Client: A phenylalanine sits at the end of a strand in my target, a PaaI family thioesterase from Robiginitomaculaceae. How does my minibinder meet it?

Target: MPITPSKISADDMNAFFLTAFEGGDKTMLPAITHASEGRVIMELAITKAMLRPGGTVSGPTQMAVADHAAYATIFTHHGVTAMALTTNLNIDFLRAPKADSGKENIMVVDAKTIKMGRTLAVISVEMTMKGNPKLASRATVTYAMPKS

Starting binder: GFTAEDYAVAAEFERELQRQLGDEGTVTVELAPDEDDPDRVRLTVTIVVYPGVDLPIAFTAAAAFVFNRLRELERDYAPTFNVRRRRDDDDDDD

This is the structural model for those sequences.
């Protein structure tokens, strides 16, 4: 199956989000490692601030990166848009994503378009710790798209 | 089957999350069996927010309560969160 190119490259999205995140903590900004139409893969380097007591990546961190990846996936269809409104956030926390002090801890965030319609977009996001094939969490993010 | 304690936890979470949300929306907490482990219980937290409420903020506040409280209880529930905006037709169900 041929891969349809994204309307905006991963590099351009990374540059855009770096600018849009000006004044924020840049360590919270995941890096986009793949972009094609309807798919974005991001990597988030896990910091101590992202951990709960006991060393697991917090739920809010997981949702924030899922929302970020889902929004970026809309850009792969249309280029940069500021007008999508999140109308539903669903997240299943399936397995505790433990950080291992003996190695690099990266959360891999894989977002895929389920539906890209004129008024409705639905994006599925899967999150794993790099090197662990079992899902930590899975999210579905739904957007109201602006009417033309 | 769910135990009396499971229902008490769900009721506590629904009450406290509804209090936290106030008049900005509604909270329901439901029990479901976990797909992978029949002895594990899934807590499904549904939050329907009224216009003007920020969904990520509502989620974050709810998640903070749920995860902190589950640690205090030392209970191995699996949380699911569903946060959505109220739609006009949500009020018409009987």
């Amino acid at each position: 199956m041929p891969i349809t190119p994204s309307k905006i490259s991963a590099d351009d999205m990374n540059a855009f989000f770096l600018t849009a995140f000006e004044g924020g903590d840049k360590t919270m900004l995941p890096a986009i490692t793949h972009a094609s139409e309807g798919r974005v893969i991001m990597e988030l380097a896990i910091t101590k601030a992202m951990l709960r007591p006991g060393g697991t990546v917090s739920g809010p961190t997981q949702m924030a990166v899922a929302d970020h990846a889902a929004y970026a996936t809309i850009f792969t269809h249309h280029g940069v848009t500021a007008m999508a409104l999140t109308t539903n956030l669903n997240i299943d926390f399936l397995r505790a994503p433990k950080a291992d002090s003996g190695k690099e801890n990266i959360m891999v965030v894989d977002a895929k378009t389920i539906k890209m319609g004129r008024t409705l977009a639905v994006i599925s996001v899967e999150m794993t710790m790099k090197g662990n094939p079992k899902l930590a969490s899975r999210a579905t993010v739904t957007y109201a798209m602006p009417k033309s | 089957g769910f135990t009396a304690e499971d229902y008490a936890v769900a009721a506590e979470f629904e009450r406290e999350l509804q209090r936290q949300l106030g008049d900005e929306g509604t909270v329901t907490v439901e029990l479901a069996p976990d797909e992978d482990d029949p002895d594990r219980v899934r807590l499904t937290v549904t939050i329907v927010v009224y216009p003007g409420v920020d969904l990520p903020i509502a989620f974050t506040a709810a998640a903070a309560f749920v995860f902190n409280r589950l640690r205090e209880l030392e209970r191995d529930y699996a949380p699911t969160f569903n946060v959505r905006r109220r739609r006009d037709d949500d009020d018409d169900d009987d």

Consultant: The structures and binding outcomes here are all computed predictions, not measurements. That phenylalanine, target F93, touches both the binder's second helix and its third strand. The strand pairs with target T87 through F93 by backbone hydrogen bonds, while the helix covers that stretch and reaches target R52, P53, P60 and M63.

Client: Binder T80, in that strand, hydrogen-bonds to target D92. Is the effect of T to S at position 80 on affinity positive, negative, or null?

Consultant: Positive, as predicted. Serine keeps the bond and also rests against D92, perhaps because losing a methyl group allows a closer fit. This variant becomes the parent sequence, the best so far and the basis for comparison.

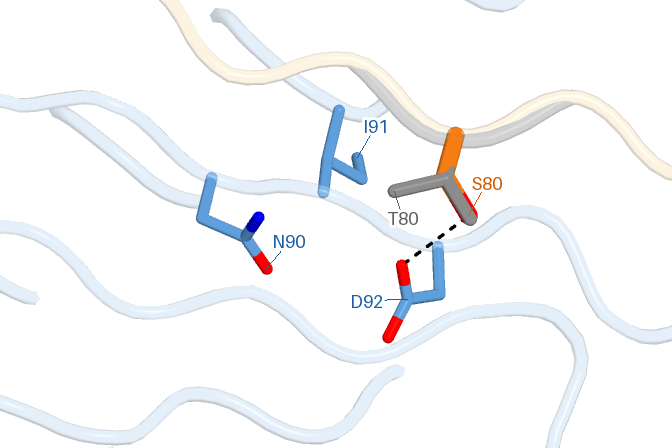
T to S at position 80 beside target N90, I91 and D92, with the old side chain gray, the new one orange and target residues blue. Here and below, any dashes link polar atoms that lie close in one sampled model; a bond that most other predictions lack is treated as absent in the text.

Client: Binder E35 has no stable target contact, and V83 pairs with the backbone of target L89. How would binding shift with E to D at position 35 and V to S at position 83?

Consultant: It would likely weaken greatly. D35 remains unengaged. S83 keeps the pairing and adds hydrogen bonds to target L89 and N90, but binder F59 leaves target G59 and F93. Serine may support the strand less well than valine, though neither substitution is isolated.

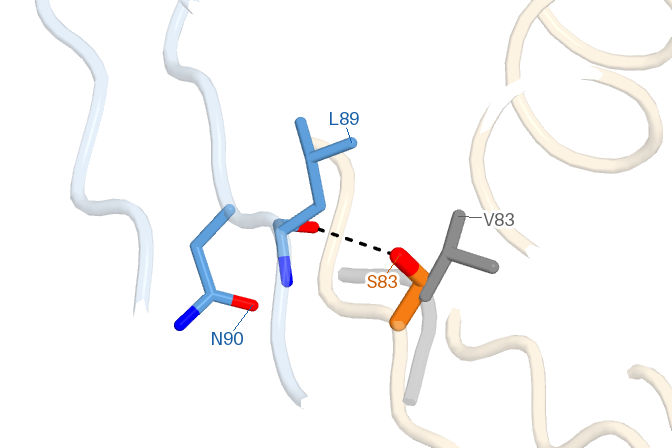
V to S at position 83, with target L89 and N90.

Client: Binder loop residue D36 forms a salt bridge with target R95. Can a variant with D to E at position 36 out-bind the parent sequence?

Consultant: No, it is predicted to tie. Glutamate keeps the bridge, so the loop seems to accommodate either length of acid. D36 stays.

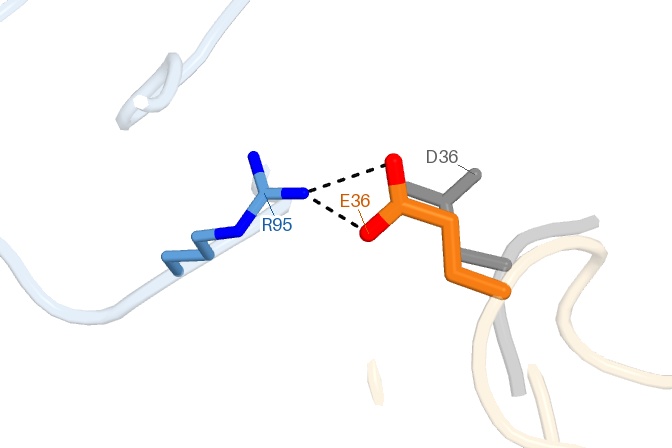
D to E at position 36, with target R95.

Client: F67, on the binder helix, lies against target F93. What would you anticipate from F to Q at position 67?

Consultant: A large decline in predicted binding. Glutamine hydrogen-bonds to the backbone of target G59 but gives up F93. A polar bond apparently cannot replace the packing of aromatic rings here.

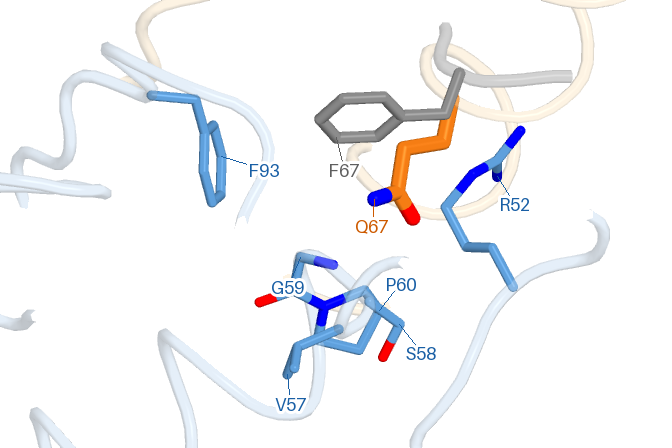
F to Q at position 67, with target R52, G59, P60 and F93.

Client: On the binder's strands, R42 grazes target D92, F93 and L94, and A78 grazes F93. Would R to H at position 42 with A to P at position 78 compromise the binder's hold?

Consultant: Yes, likely severely. H42 makes no lasting contact, P78 still only brushes F93, and binder D36 loses its bridge to target R95. Proline may distort the strand, or losing arginine may unsettle the nearby loop.

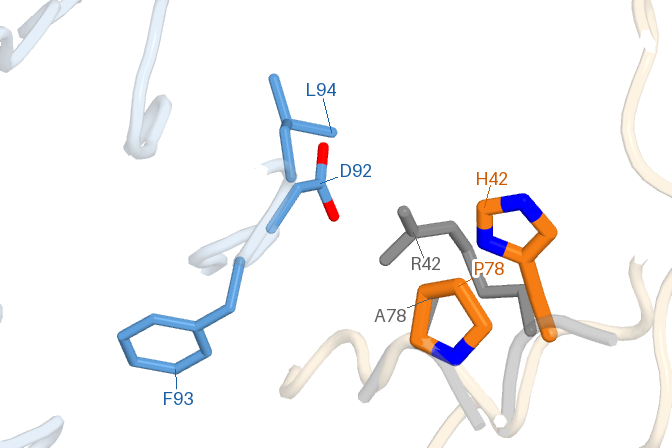
R to H at position 42 and A to P at position 78, with target D92, F93 and L94.

Client: Binder R40 hydrogen-bonds to the backbone of target L94, and binder N82 to target N88. Is the effect of R to Q at position 40 with N to E at position 82 positive, negative, or null?

Consultant: Negative for predicted affinity. E82 still bonds to N88, but Q40 disengages. The bridge to target R95 also goes, as does binder F81's backbone bond to target N90. Arginine's reach may help anchor the loop, though either substitution could be responsible.

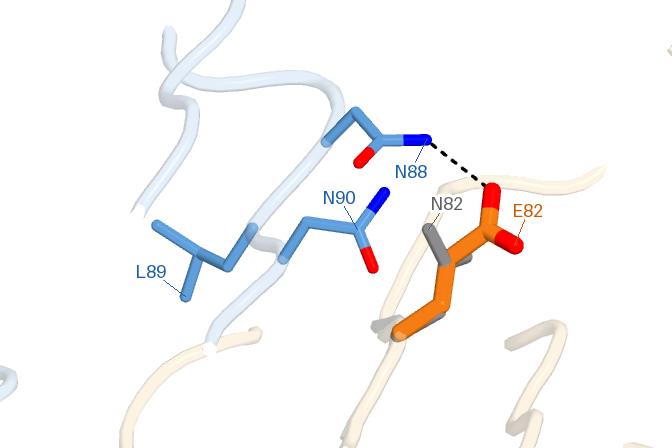
N to E at position 82, with target N88, L89 and N90.

Client: Binder P79 both pairs with and rests on target F93. How would binding shift with P to M at position 79, plus N to H at position 82, the partner of target N88?

Consultant: It would likely weaken. M79 keeps only the backbone bond, H82 trades N88 for contact with target N90, and binder F81 no longer packs against target I91. Together they seem to loosen the strand's fit.

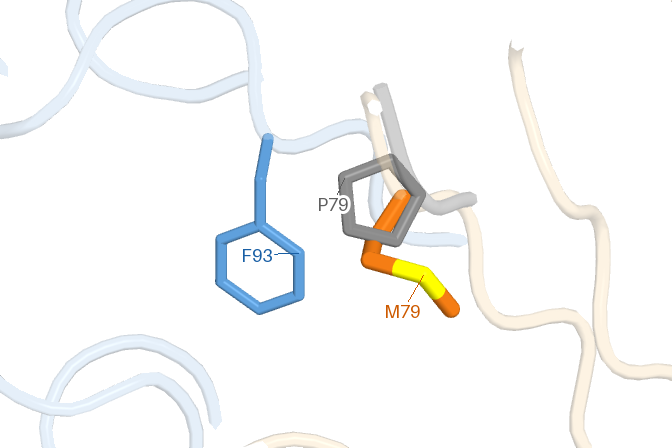
P to M at position 79, with target F93.

Client: Binder N82 and R84 both meet target N88. Can N to Q at position 82 with R to E at position 84 out-bind the parent sequence?

Consultant: No, it is predicted to fall far short. E84 still touches N88, but Q82 loses the hydrogen bond, and binder F81 loses its bond to target N90. Asparagine's shape may suit this spot, although the charge reversal could also matter.

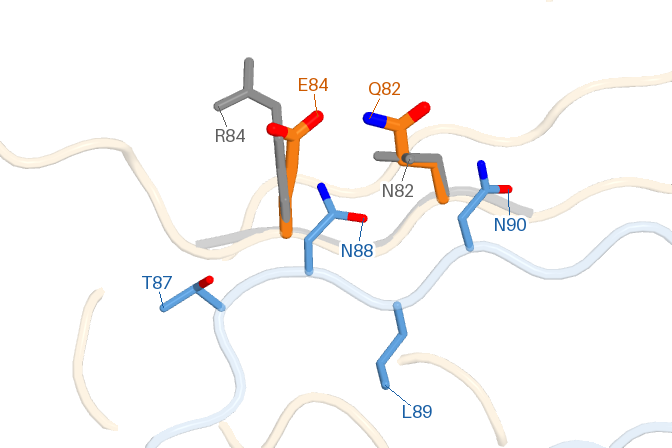
N to Q at position 82 and R to E at position 84, with target T87 through N90.

Client: Binder L55 lies along target T86 through L89. Binder F81 packs against target I91 and F93, and its backbone bonds to N90 and I91. What would you anticipate from L to Y at position 55 with F to H at position 81?

Consultant: A steep decline in expected binding. The variant has no reliable placement on the target, so contacts cannot explain it. Making both hydrophobic positions more polar is a plausible cause.

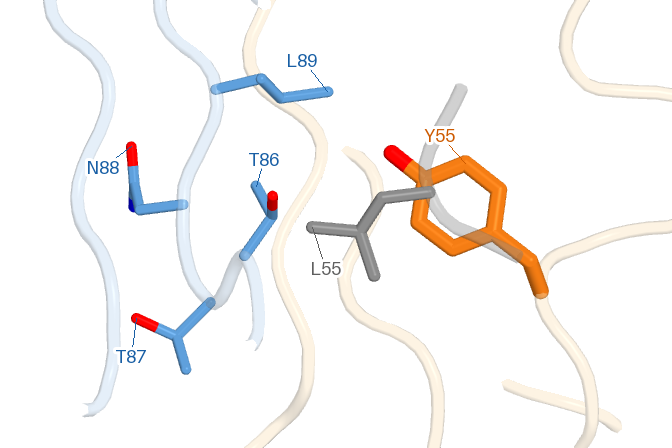
L to Y at position 55, laid onto the earlier design's pose, with target T86 through L89.

Client: Binder R85 touches target L85 and T87 and bonds to the backbones of T86 and T87. Would R to V at position 85 compromise the hold, alongside F to W at position 81, over target I91 and F93?

Consultant: Yes, likely by a lot. The predicted arrangement is too uncertain to show new contacts. Tryptophan may be too bulky, but this pair alone cannot establish that.

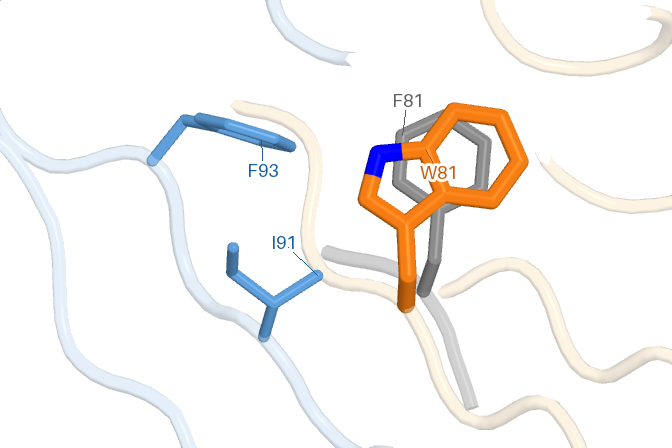
F to W at position 81, with target I91 and F93.

Client: Binder P56, in the helix, touches target L89, while R85 spans target L85 through T87. Is the effect of P to M at position 56 with R to Q at position 85 positive, negative, or null?

Consultant: Positive, by prediction. M56 reaches M63 and D67 on the target's helix, while Q85 keeps only its backbone pairing with T87. Methionine's flexible side chain may fill space that proline cannot, though the credit belongs to the pair. Both enter the parent sequence.

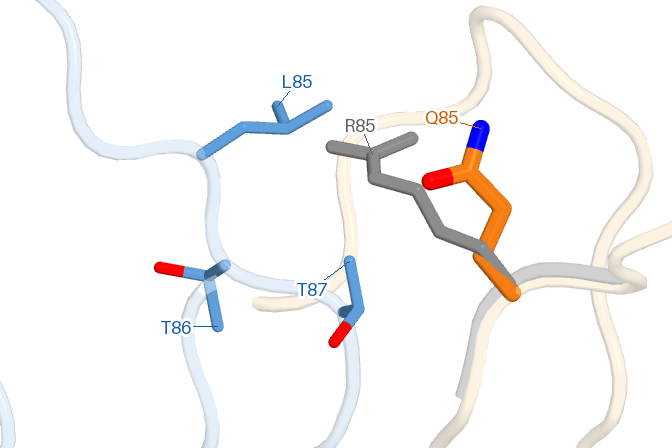
R to Q at position 85, with target L85, T86 and T87.

Client: Binder L55 covers target T86 through L89, and binder F67 meets target R52 and F93. How would binding shift with L to Y at position 55 and F to S at position 67?

Consultant: It would likely weaken. Y55 hydrogen-bonds to target D67 and T86, and S67 to target R52, but these positions stop packing against T87 through L89 and F93. The added bonds probably fail to repay the lost nonpolar contact.

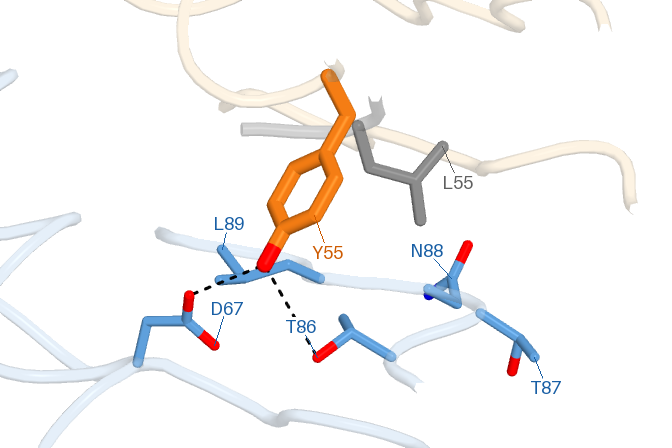
L to Y at position 55, with target D67 and T86 through L89.

Client: Binder F67 and F81 share target F93, and touch target R52 and I91 respectively. Can F to L at both positions 67 and 81 out-bind the parent sequence?

Consultant: No, its modelled binding falls far short. L67 still reaches F93, but L81 retains only its backbone bond to I91, and binder F59 loses F93 too. Hydrophobicity alone seems insufficient, since leucine lacks the ring's broad surface.

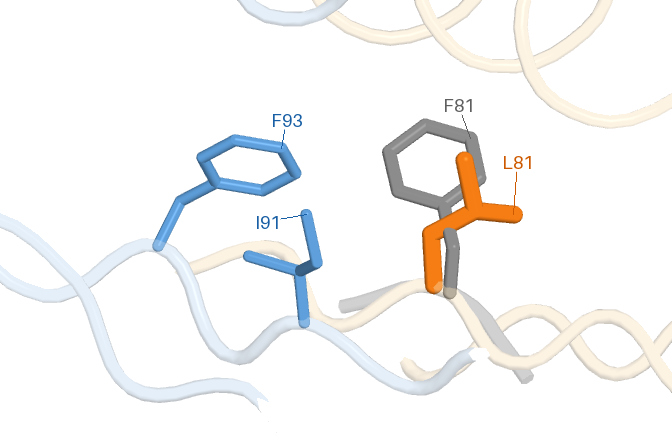
F to L at position 81, with target I91 and F93.

Client: Binder R71 rests on target P53 and bonds to its backbone, and binder Q85 pairs with target T87. What would you anticipate from R to Y at position 71 with Q to V at position 85?

Consultant: An improvement in predicted binding. Y71 lies against P53 without the hydrogen bond, and V85 adds packing to its pairing with T87. Aromatic rings sit well on proline and valine favors strands, so either could contribute. Both are carried forward.

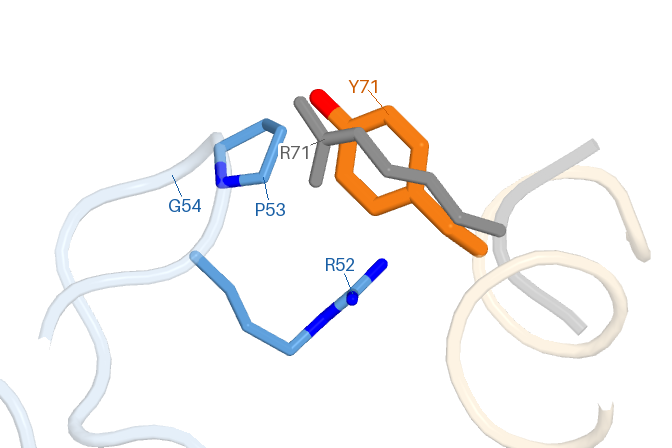
R to Y at position 71, with target R52, P53 and G54.

Client: Binder F81 still sits on target I91 and F93. Would F to W at position 81, alone, compromise the hold?

Consultant: Yes, likely severely. Tryptophan keeps those contacts, but the binder helix repacks: L55 loses target L89, M56 loses target M63 and F59 loses target G59, while other contacts form. The larger ring probably crowds its neighbors, which may also explain its earlier result alongside valine.

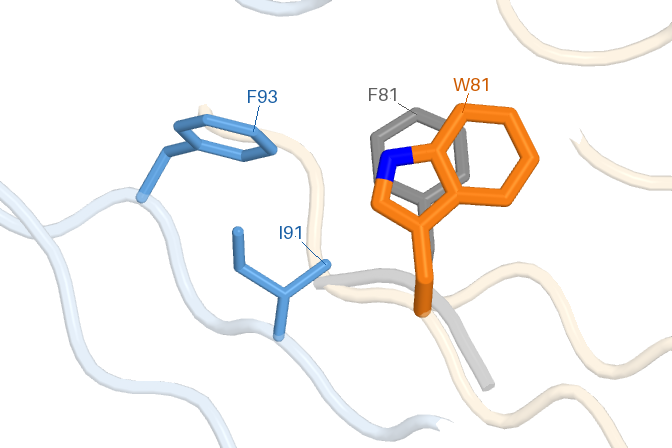
F to W at position 81, with target I91 and F93.

Client: Binder N68, on the helix, hydrogen-bonds to target R52. Is the effect of N to D at position 68 positive, negative, or null?

Consultant: Null, as modelled. The contact becomes a salt bridge, whose attraction may be offset by the cost of drawing charges out of water. N68 stays.

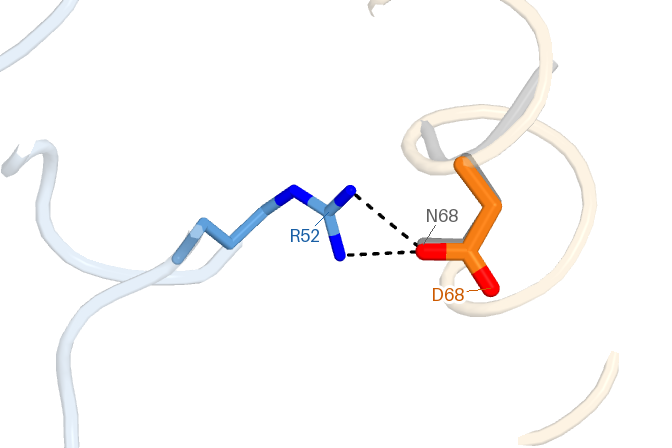
N to D at position 68, with target R52.

Client: Binder E35 has no regular partner, while F67 touches target R52, G59 and F93. How would binding shift with E to L at position 35 and F to Q at position 67?

Consultant: It would likely weaken. L35 finds no partner either. Q67 touches R52 and bonds to the G59 backbone but loses F93, again suggesting that the ring matters.

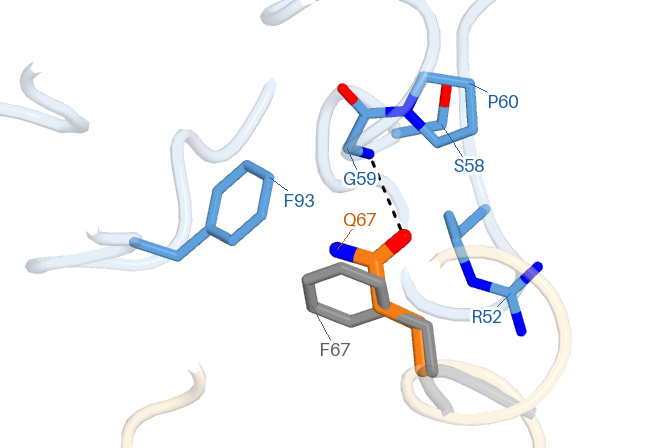
F to Q at position 67, with target R52, G59, P60 and F93.

Client: Binder A64, on the helix, makes no consistent contact, and F81 meets target I91 and F93. Can A to T at position 64 with F to W at position 81 out-bind the parent sequence?

Consultant: No, it is expected to fall far short. T64 just skims target P60. W81 keeps its partners and gains a backbone bond to target N90, but binder F59 loses target G59 and binder F67 loses target R52. Crowding by tryptophan remains the likely reason.

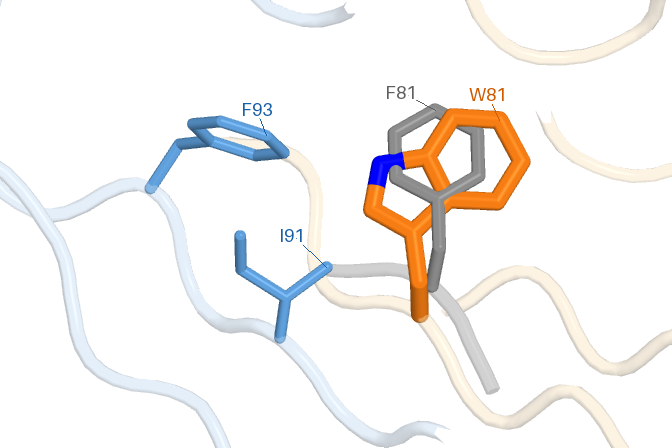
F to W at position 81, with target I91 and F93.

Client: Which design comes out best overall?

Consultant: The one combining P to M at position 56, R to Y at position 71, T to S at position 80 and R to V at position 85. Its predicted binding is far better than the starting binder's.

Final binder: GFTAEDYAVAAEFERELQRQLGDEGTVTVELAPDEDDPDRVRLTVTIVVYPGVDLMIAFTAAAAFVFNRLYELERDYAPSFNVRVRRDDDDDDD

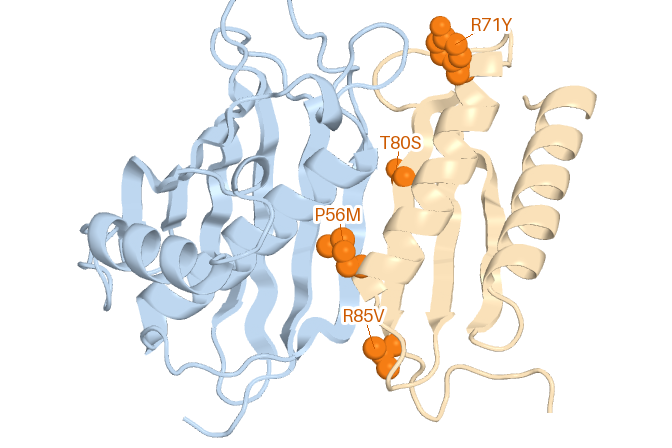
The final complex, with the target pale blue, the binder pale orange and side chains that differ from the start as orange spheres.

Client: So what does this target want from a binder?

Consultant: The predictions favor a strand paired with target T87 through F93, backed by a helix with a hydrophobic face. Around target F93 they favor binder P79 and phenylalanines at 67 and 81, alongside F59, which no variant changes. Along the binder strand they favor a small hydroxyl side chain at 80, asparagine at 82 and valines at 83 and 85. On the helix they favor leucine at 55, methionine at 56 reaching target M63, and tyrosine at 71 against target P53. The binder loop does well with either acid at 36 facing target R95, and with arginines nearby at 40 and 42. Many of these preferences come from paired substitutions, so those at 67, 80 and 81 are the firmest.

The predictions disfavor tryptophan at 81, polar residues at 67 and shrinking both rings to leucine, and they suggest caution with residues that might disturb the strand. Extra hydrogen bonds or a salt bridge do not by themselves improve predicted binding, so preserve the close packing around target F93 first.